Side-chain recognition of cyanovirin by an antibody Fv

A tryptophan set in a β-strand, with tyrosines on other strands of the same site, gave one surface of a Pseudomonadota cyanovirin its aromatic character. This protein was the target for a series of antibody Fv mutants.

Target sequence: MSRFIPAGSYQKTASHINSNLYGKARRRDQSWIASGFNISSLSGGLVNYDGALQSENDSLPVTGFIPNGSYQQTTENIAVALTAYCQKRDGSWQWASLDITSYKQGDGDIANIDGELKIQK

Starting Fv: VH: QVQLQQWGAGLLKPSETLSLTCAVYGGGLIRHLLSWIRQPPGKGLEWIGEIHETGRSNYNPSLKSRVTMSVDTSKNQFSLKVSSVTAADTAVYFCARFNLKDLSEEVWGKGTTVTVSS VL: QSVLTQPPSASGTPGQRVSISCSGSSSNIGRHWVWWYQQLPGTAPKLLIFLNQFRPSGVPDRFSGSKSGTSASLAISGLRSEDEADYYCAAQDARLKAPVFGTGTKVTVL

Backbone model:
Amino acid sequence: MSRFIPAGSYQKTASHINSNLYGKARRRDQSWIASGFNISSLSGGLVNYDGALQSENDSLPVTGFIPNGSYQQTTENIAVALTAYCQKRDGSWQWASLDITSYKQGDGDIANIDGELKIQK
Amino acid sequence: QVQLQQWGAGLLKPSETLSLTCAVYGGGLIRHLLSWIRQPPGKGLEWIGEIHETGRSNYNPSLKSRVTMSVDTSKNQFSLKVSSVTAADTAVYFCARFNLKDLSEEVWGKGTTVTVSS
Amino acid sequence: QSVLTQPPSASGTPGQRVSISCSGSSSNIGRHWVWWYQQLPGTAPKLLIFLNQFRPSGVPDRFSGSKSGTSASLAISGLRSEDEADYYCAAQDARLKAPVFGTGTKVTVL
Repeated sequence: MSRFIPAGSYQKTASHINSNLYGKARRRDQSWIASGFNISSLSGGLVNYDGALQSENDSLPVTGFIPNGSYQQTTENIAVALTAYCQKRDGSWQWASLDITSYKQGDGDIANIDGELKIQK
Repeated sequence: QVQLQQWGAGLLKPSETLSLTCAVYGGGLIRHLLSWIRQPPGKGLEWIGEIHETGRSNYNPSLKSRVTMSVDTSKNQFSLKVSSVTAADTAVYFCARFNLKDLSEEVWGKGTTVTVSS
Repeated sequence: QSVLTQPPSASGTPGQRVSISCSGSSSNIGRHWVWWYQQLPGTAPKLLIFLNQFRPSGVPDRFSGSKSGTSASLAISGLRSEDEADYYCAAQDARLKAPVFGTGTKVTVL
């Protein structure tokens, strides 16, 4: 069970399901670097350690798919990508991705439509 | 650190089958997507197809009837075959490996020049 | 025939900003992420930008990407002679059910 993998009908016909968070993280020297973290198995929150995102314990509830943590104060342009290898109608497979940065439970089903990840309604 | 080495016959006659192999060093095939891309002389890039380590594949629709890819996880290699070649298949062929768990990691081979005589 | 159209060339002097457009449609850029590749002469393409705007480790921050509607843009600020290369956008296309590359732009440093 992953807190940062959205539920949806896509899971029935997809494999290698991952969520990744990316952003521009501030370093202690005030420079900004691109940083990322695979949040697929994350059970807590994130912290920004000198531009590197790292896991931390955090029991606070989340309302979407952006982990809690102090990193949010020092990280710009946060984006979360859901990715999976999705089966097409003809039985072949393709890699697919979906922007879930603003997605919340209740925003509709996430479906695999002929190898593409889509939010329906 | 991760490097791709590729090889195969570079000169073919029309109607022959193109066969290329790509080996991965310093990394593996598990949880990666493996691709072939070609570039005709003086032209842009054309995606040929991709294969997962389980053998599941997706091919460019314009080439699908002539293309087969395969993977050999025990040798850390994957391969491309293009049947019934013509002069239009003359190109530099690249292999590439994409990390399914980290979208920032992408490694390309150096390319293999393939010429089909006309 | 290409579904992602780029200008064939762009040029600038050292230190200037150069922008490269990538024009697509609702079946590609309009609903899918954009990738950018740099191809130095005689070499393989290298990933420059992923997911519209992010740089892999090792790519200088003078490269930036953006997307609006069905179009995307790569910008090179502080142009250097080593930036002389071909640049390609790429995106998944829903009709073709395959990734497609743009037509390519040759950047010349004057």

Nothing was measured experimentally: all structures and binding effects were predicted by computation. Binder residues are marked HC (heavy chain) or LC (light chain), and unmarked residues belong to the target. Numbering is sequential along each chain. Each mutant was made from, and compared with, the best design so far, called the incumbent.

1. LC R55E/A94S made the modelled interaction much stronger and became the incumbent. The starting Fv had no reliable binding geometry to compare. In the mutant, LC Glu55 in CDR-L2 formed a salt bridge with Lys24 and rested against Ala34, while LC Ser94 in CDR-L3 hydrogen-bonded to Glu116. An acid plausibly suited the lysine better than arginine had, and serine supplied a hydroxyl that alanine lacked, but neither substitution was tested alone.

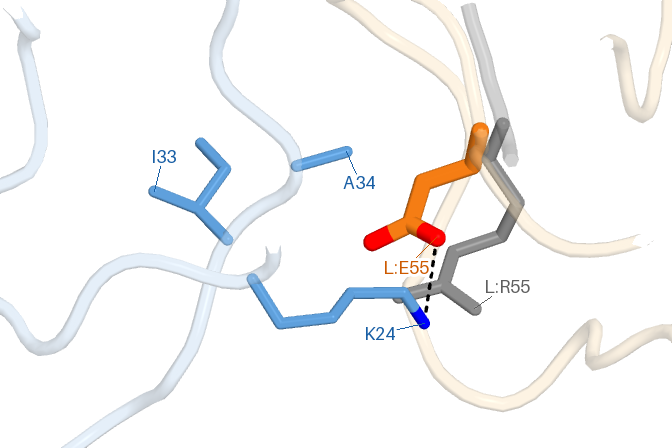
LC R55E, with the old side chain gray, the new one orange, and target Lys24, Ile33 and Ala34 blue. In every panel, a dashed line is a polar contact in that particular model; the text goes by what most predictions agree on, which may be fewer bonds.

2. HC L100I strengthened the modelled interaction and was carried forward. Leucine at this CDR-H3 position had lain against Tyr85 and Trp95, whereas isoleucine met His16 and Tyr85. Since the side chains are isomers, the gain probably reflected shape, with branching nearer the backbone fitting this spot better.

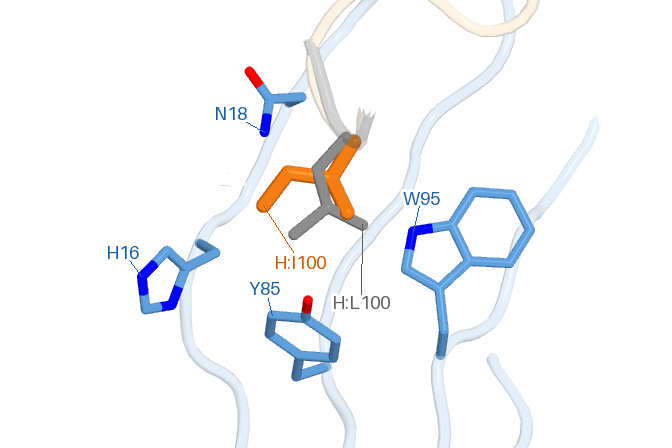
HC L100I beside target His16, Asn18, Tyr85 and Trp95.

3. With HC R31N, the modelled interaction grew stronger, and the substitution joined the incumbent. Arginine in CDR-H1 had made no persistent target contact, and asparagine only grazed His16. So faint a contact did not explain the gain.

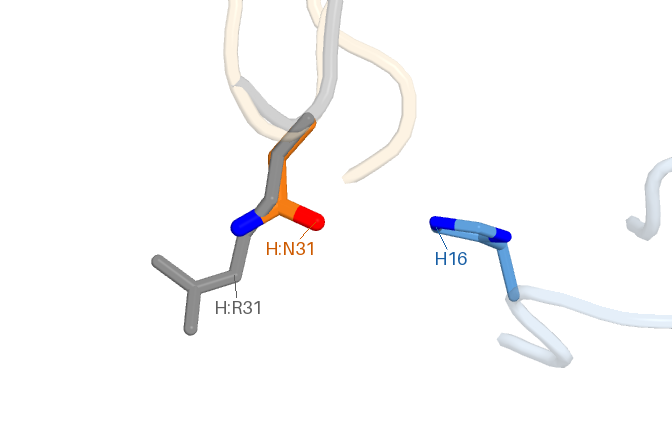
HC R31N beside target His16.

4. LC S94E left the modelled interaction essentially unchanged, and the incumbent kept its serine. The serine's hydrogen bond to Glu116 gave way to a salt bridge with Lys118, but the new glutamate also pressed against the like-charged Glu116. LC Gln92 gained a hydrogen bond to Glu116, while those from HC His32 to Tyr85 and HC Asn58 to Gln94 disappeared. Gains and costs apparently cancelled.

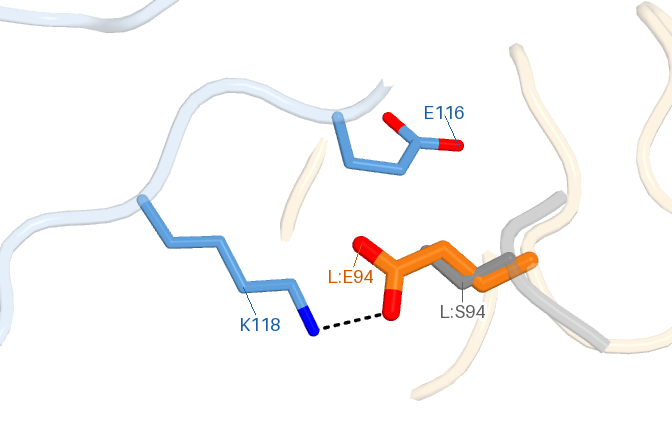
LC S94E with target Glu116 and Lys118.

5. HC L103Y greatly weakened the modelled interaction and was set aside. Leucine in CDR-H3 had contacted Tyr22 and Trp95 and made a backbone hydrogen bond to Tyr22. Tyrosine preserved these and added packing and hydrogen bonds with Asn20 and Thr83, so the contacts alone did not explain the loss. The larger, more polar ring may have been costly to bury.

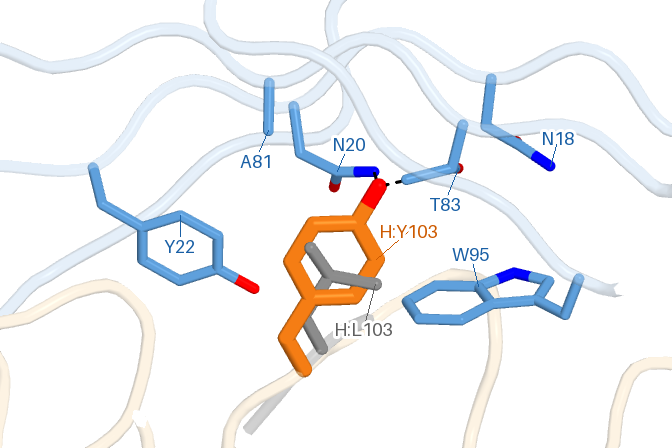
HC L103Y among target Asn20, Tyr22, Thr83 and Trp95.

6. After LC W33S, the modelled interaction was much weaker, and the incumbent stood. The CDR-L1 tryptophan had covered Ala81 and Asp99 and hydrogen-bonded to Ser97, whereas serine made no lasting contact. HC hydrogen bonds to Tyr22, Tyr85 and Gln94 also vanished. An indole offers both a broad surface and a hydrogen-bond donor, and serine was probably too short to replace either.

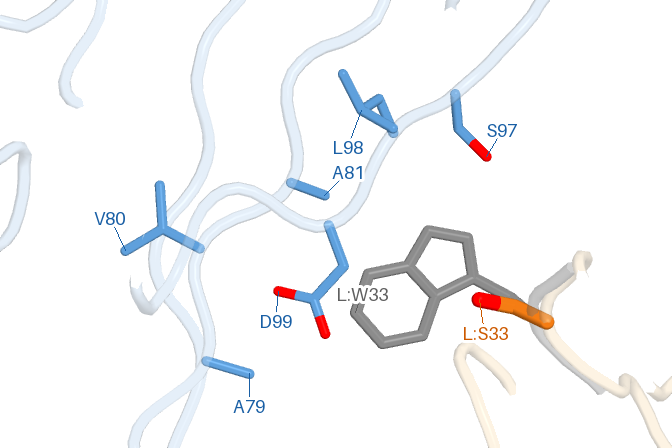
LC W33S with target Ala81, Ser97 and Asp99.

7. HC N31V/N58T gave a weaker modelled interaction and was not kept. HC Val31 lost the glancing contact with His16. In CDR-H2, HC Thr58 retained the asparagine's hydrogen bond to Lys88 and its packing against Trp93 and Gln94, but bonded to Ser92 in place of Gln94. The longer amide may have spanned these partners better, although either substitution could have caused the loss.

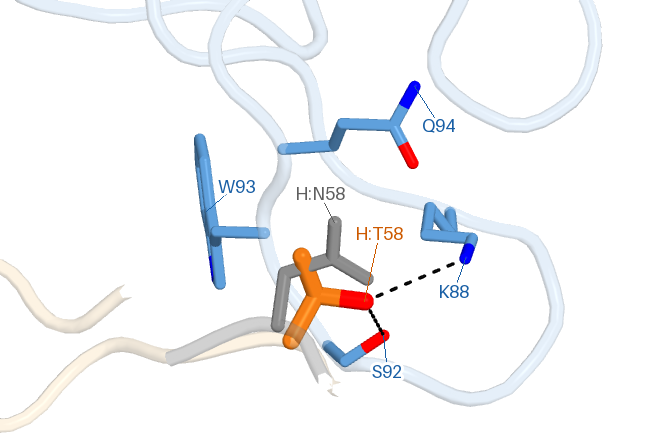
HC N58T with target Lys88, Ser92, Trp93 and Gln94.

8. For HC E50L/LC E55F, the modelled interaction weakened sharply, leaving the incumbent in place. HC Glu50 in CDR-H2 had hydrogen-bonded to the Trp95 backbone, and leucine instead leaned on Tyr85. LC Phe55 still touched Ala34 but could not pair with Lys24. Other contacts rearranged, with HC Asn58 losing its bonds to Lys88 and Gln94. Nonpolar contact seemed a poor exchange for the carboxylates, whose separate contributions remained unresolved.

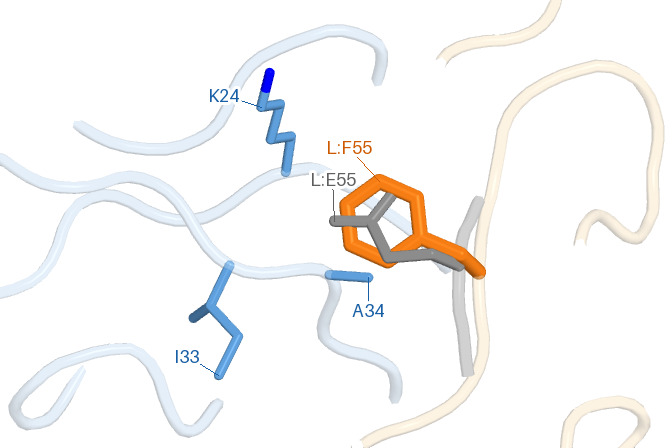
LC E55F beside target Lys24, Ile33 and Ala34.

9. HC F98I/LC F50I made the modelled interaction far weaker and was discarded. HC Phe98 in CDR-H3 had reached Trp95, a contact that isoleucine did not sustain. LC Ile50, in the framework, still met Tyr22 as phenylalanine had, while HC Asn58 lost its Trp93 packing and Gln94 hydrogen bond. Flat rings may have matched this aromatic surface better at either position or both.

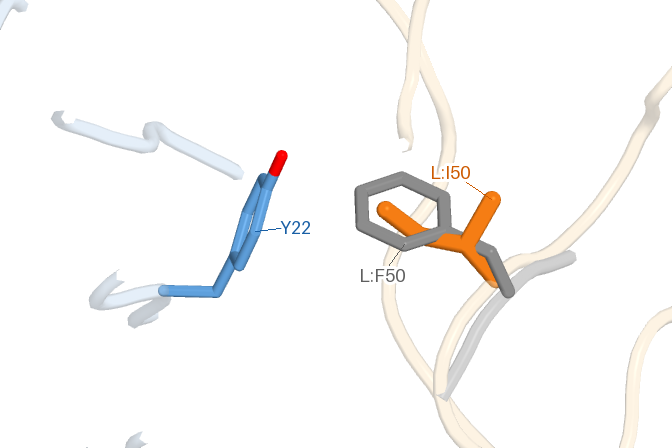
LC F50I beside target Tyr22.

10. HC L33P weakened the modelled interaction, so leucine stayed. Both residues contacted Tyr85 and Trp95 from CDR-H1. Elsewhere, HC Ile100 gained a backbone hydrogen bond to Asn20, and HC Asp102 lost its bond to Tyr22. Proline's constrained backbone may have shifted the neighbouring CDR-H3.

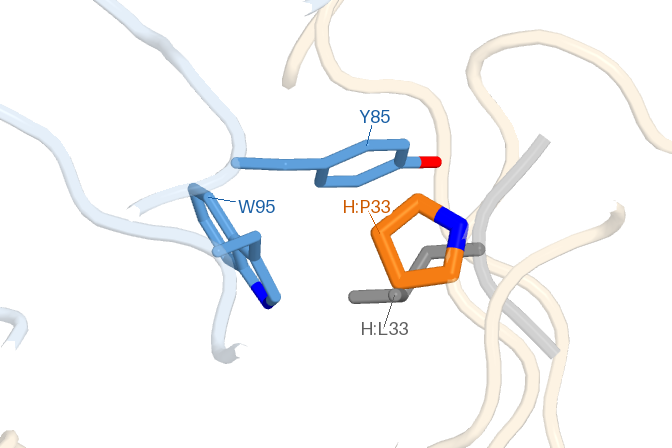
HC L33P with target Tyr85 and Trp95.

11. With LC F50Y, the modelled interaction became much weaker, and phenylalanine was retained. Either ring lay against Tyr22, but in the mutant HC Asp102 lost its hydrogen bond to that residue, and HC Asn58 lost its Trp93 packing and Gln94 bond. The added hydroxyl found no hydrogen-bond partner on the target and perhaps disturbed a close fit.

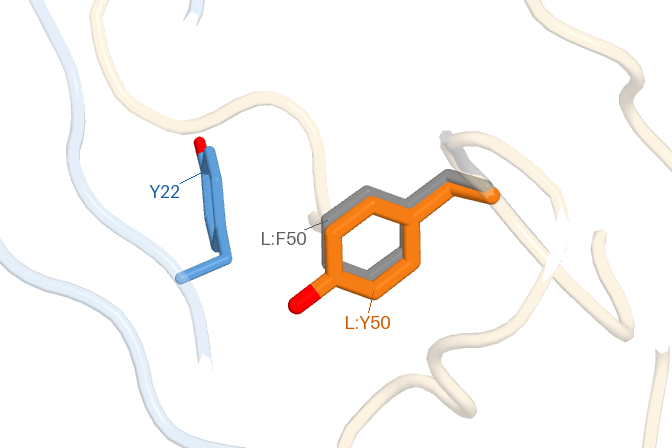
LC F50Y beside target Tyr22.

12. HC E53H produced a weaker modelled interaction and was dropped. Glutamate and histidine alike merely brushed His16 from CDR-H2, so the local contact offered no explanation. The effect may have been indirect, since HC His32 lost its backbone hydrogen bond to Tyr85, HC Ile100 its packing there, and HC Asn58 its packing against Trp93.

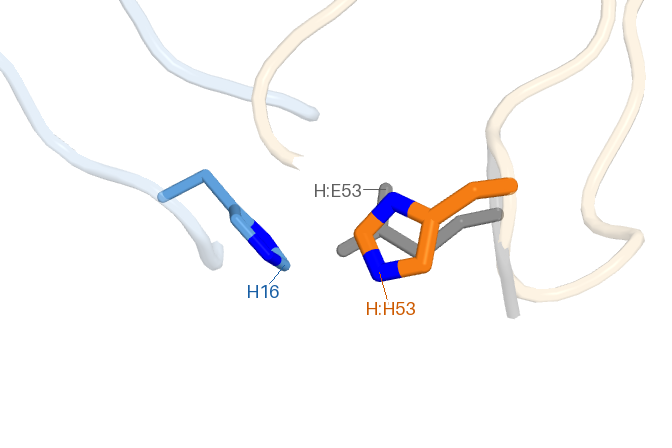
HC E53H beside target His16.

13. Under HC H52N/LC S94K, the modelled interaction weakened, and the incumbent remained. HC Asn52 in CDR-H2 contacted Tyr85 as histidine had. LC Lys94 gave up the serine's bond to Glu116 and placed a positive charge near Lys118. LC Arg31 gained a salt bridge with Glu116, while HC Asn58 lost its bond to Gln94. Repulsion was a plausible cost, though it could not be separated from the HC substitution.

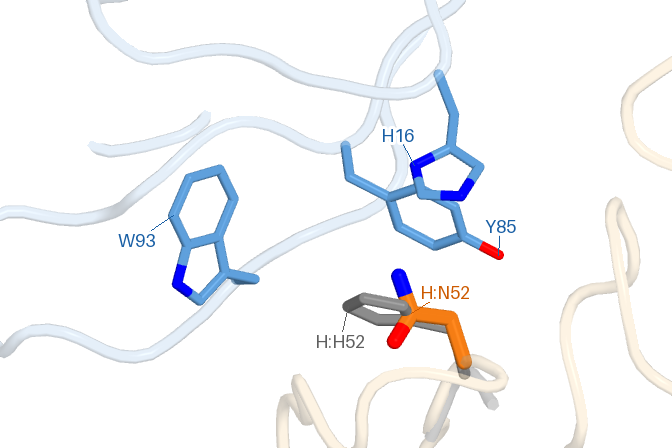
HC H52N with target His16, Tyr85 and Trp93.

14. HC L33I/S57W left the modelled interaction weaker and was not adopted. HC Ile33 maintained contact with Tyr85 and Trp95. In CDR-H2, HC Trp57 preserved the serine's backbone-to-backbone hydrogen bond with Trp93 and added contact with Ser92, but adjacent HC Asn58 lost its bond to Gln94. Either the extra bulk or the altered branching could have unsettled the fit.

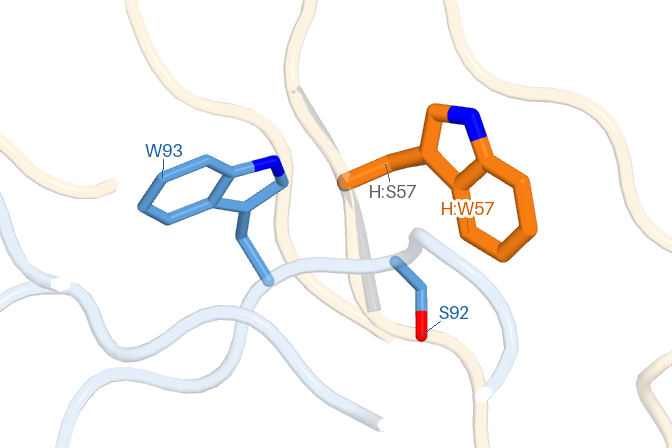
HC S57W beside target Ser92 and Trp93.

15. HC I100L/L103V weakened the modelled interaction, and neither substitution was kept. HC Leu100 still met His16, traded Tyr85 for Trp95 and gained a backbone hydrogen bond to Asn18. HC Val103 held the same partners as leucine, while HC Arg56 replaced HC His32 in bonding to Tyr85. The result agreed with the earlier preference for HC Ile100, so valine's own effect remained uncertain.

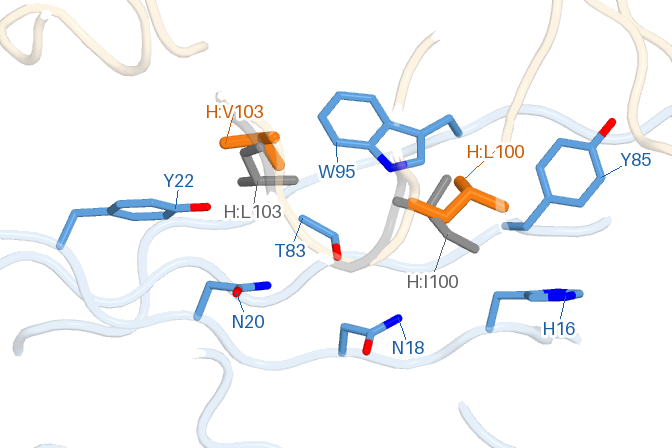
HC I100L/L103V among target His16, Asn18, Tyr22, Tyr85 and Trp95.

16. LC F54V yielded a far weaker modelled interaction and was rejected. The CDR-L2 phenylalanine had spread across Tyr22, Gly23, Lys24, Ala34 and Ala79, while valine reached only Tyr22. LC Trp33 gained packing, but the backbone pairing of HC Ser57 with Trp93 and some Tyr85 contacts were lost. The ring probably helped to seat the whole Fv.

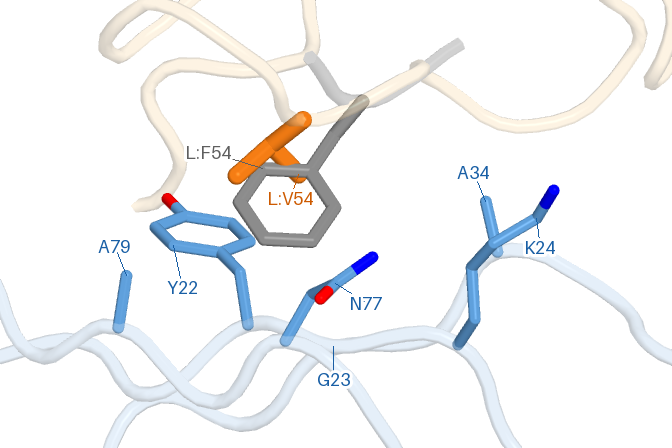
LC F54V with target Tyr22, Gly23, Lys24, Ala34 and Ala79.

17. After HC L103G, the modelled interaction was much weaker, and leucine was kept. Glycine scarcely reached Tyr22, losing the backbone bond to it and the contact with Trp95. HC Glu50 also lost its bond to the Trp95 backbone, and new contacts elsewhere did not compensate. Together with the tyrosine mutant, this suggested a space suited to a medium-sized aliphatic side chain.

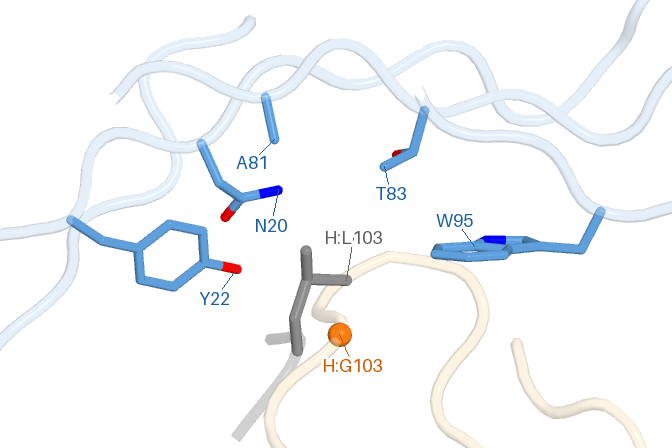
HC L103G among target Asn20, Tyr22, Thr83 and Trp95.

The best design overall was mutant 3, which carried LC R55E/A94S and HC R31N/L100I. Its interface was confidently predicted, and its modelled interaction was much stronger than that of the starting Fv.

Final Fv: VH: QVQLQQWGAGLLKPSETLSLTCAVYGGGLINHLLSWIRQPPGKGLEWIGEIHETGRSNYNPSLKSRVTMSVDTSKNQFSLKVSSVTAADTAVYFCARFNIKDLSEEVWGKGTTVTVSS VL: QSVLTQPPSASGTPGQRVSISCSGSSSNIGRHWVWWYQQLPGTAPKLLIFLNQFEPSGVPDRFSGSKSGTSASLAISGLRSEDEADYYCAAQDSRLKAPVFGTGTKVTVL

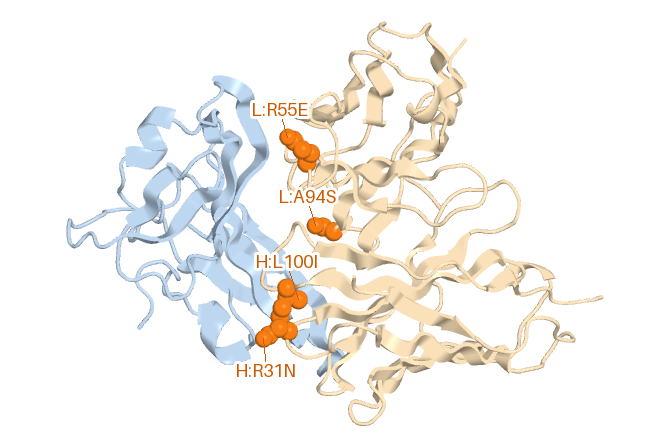
The whole final complex, with the target pale blue, the binder pale orange and side chains that differ from the start as orange spheres.

The predictions favored a binder that covered Tyr22, Tyr85 and Trp95 with closely fitted nonpolar side chains: aliphatic HC Leu33, Ile100 and Leu103, an unhydroxylated ring at LC Phe50, and possibly the ring of HC Phe98. Broad aromatics at LC Trp33 and LC Phe54 extended this cover toward Ala81 and Ala34.

Around that core, the favored polar groups complemented their partners, although the evidence came mostly from paired substitutions. LC Glu55 faced Lys24, HC Glu50 met the Trp95 backbone, and HC Asn58 linked Lys88 and Gln94. Serine and glutamate served about equally at LC position 94, while HC Asn31 and HC Glu53 were preferred for reasons their own contacts left unclear. The predictions argued against shrinking the aromatic anchors, putting tyrosine at LC position 50, tyrosine or glycine at HC position 103, or proline at HC position 33, and, more tentatively, against positive charge at LC positions 55 and 94, opposite the target's lysines.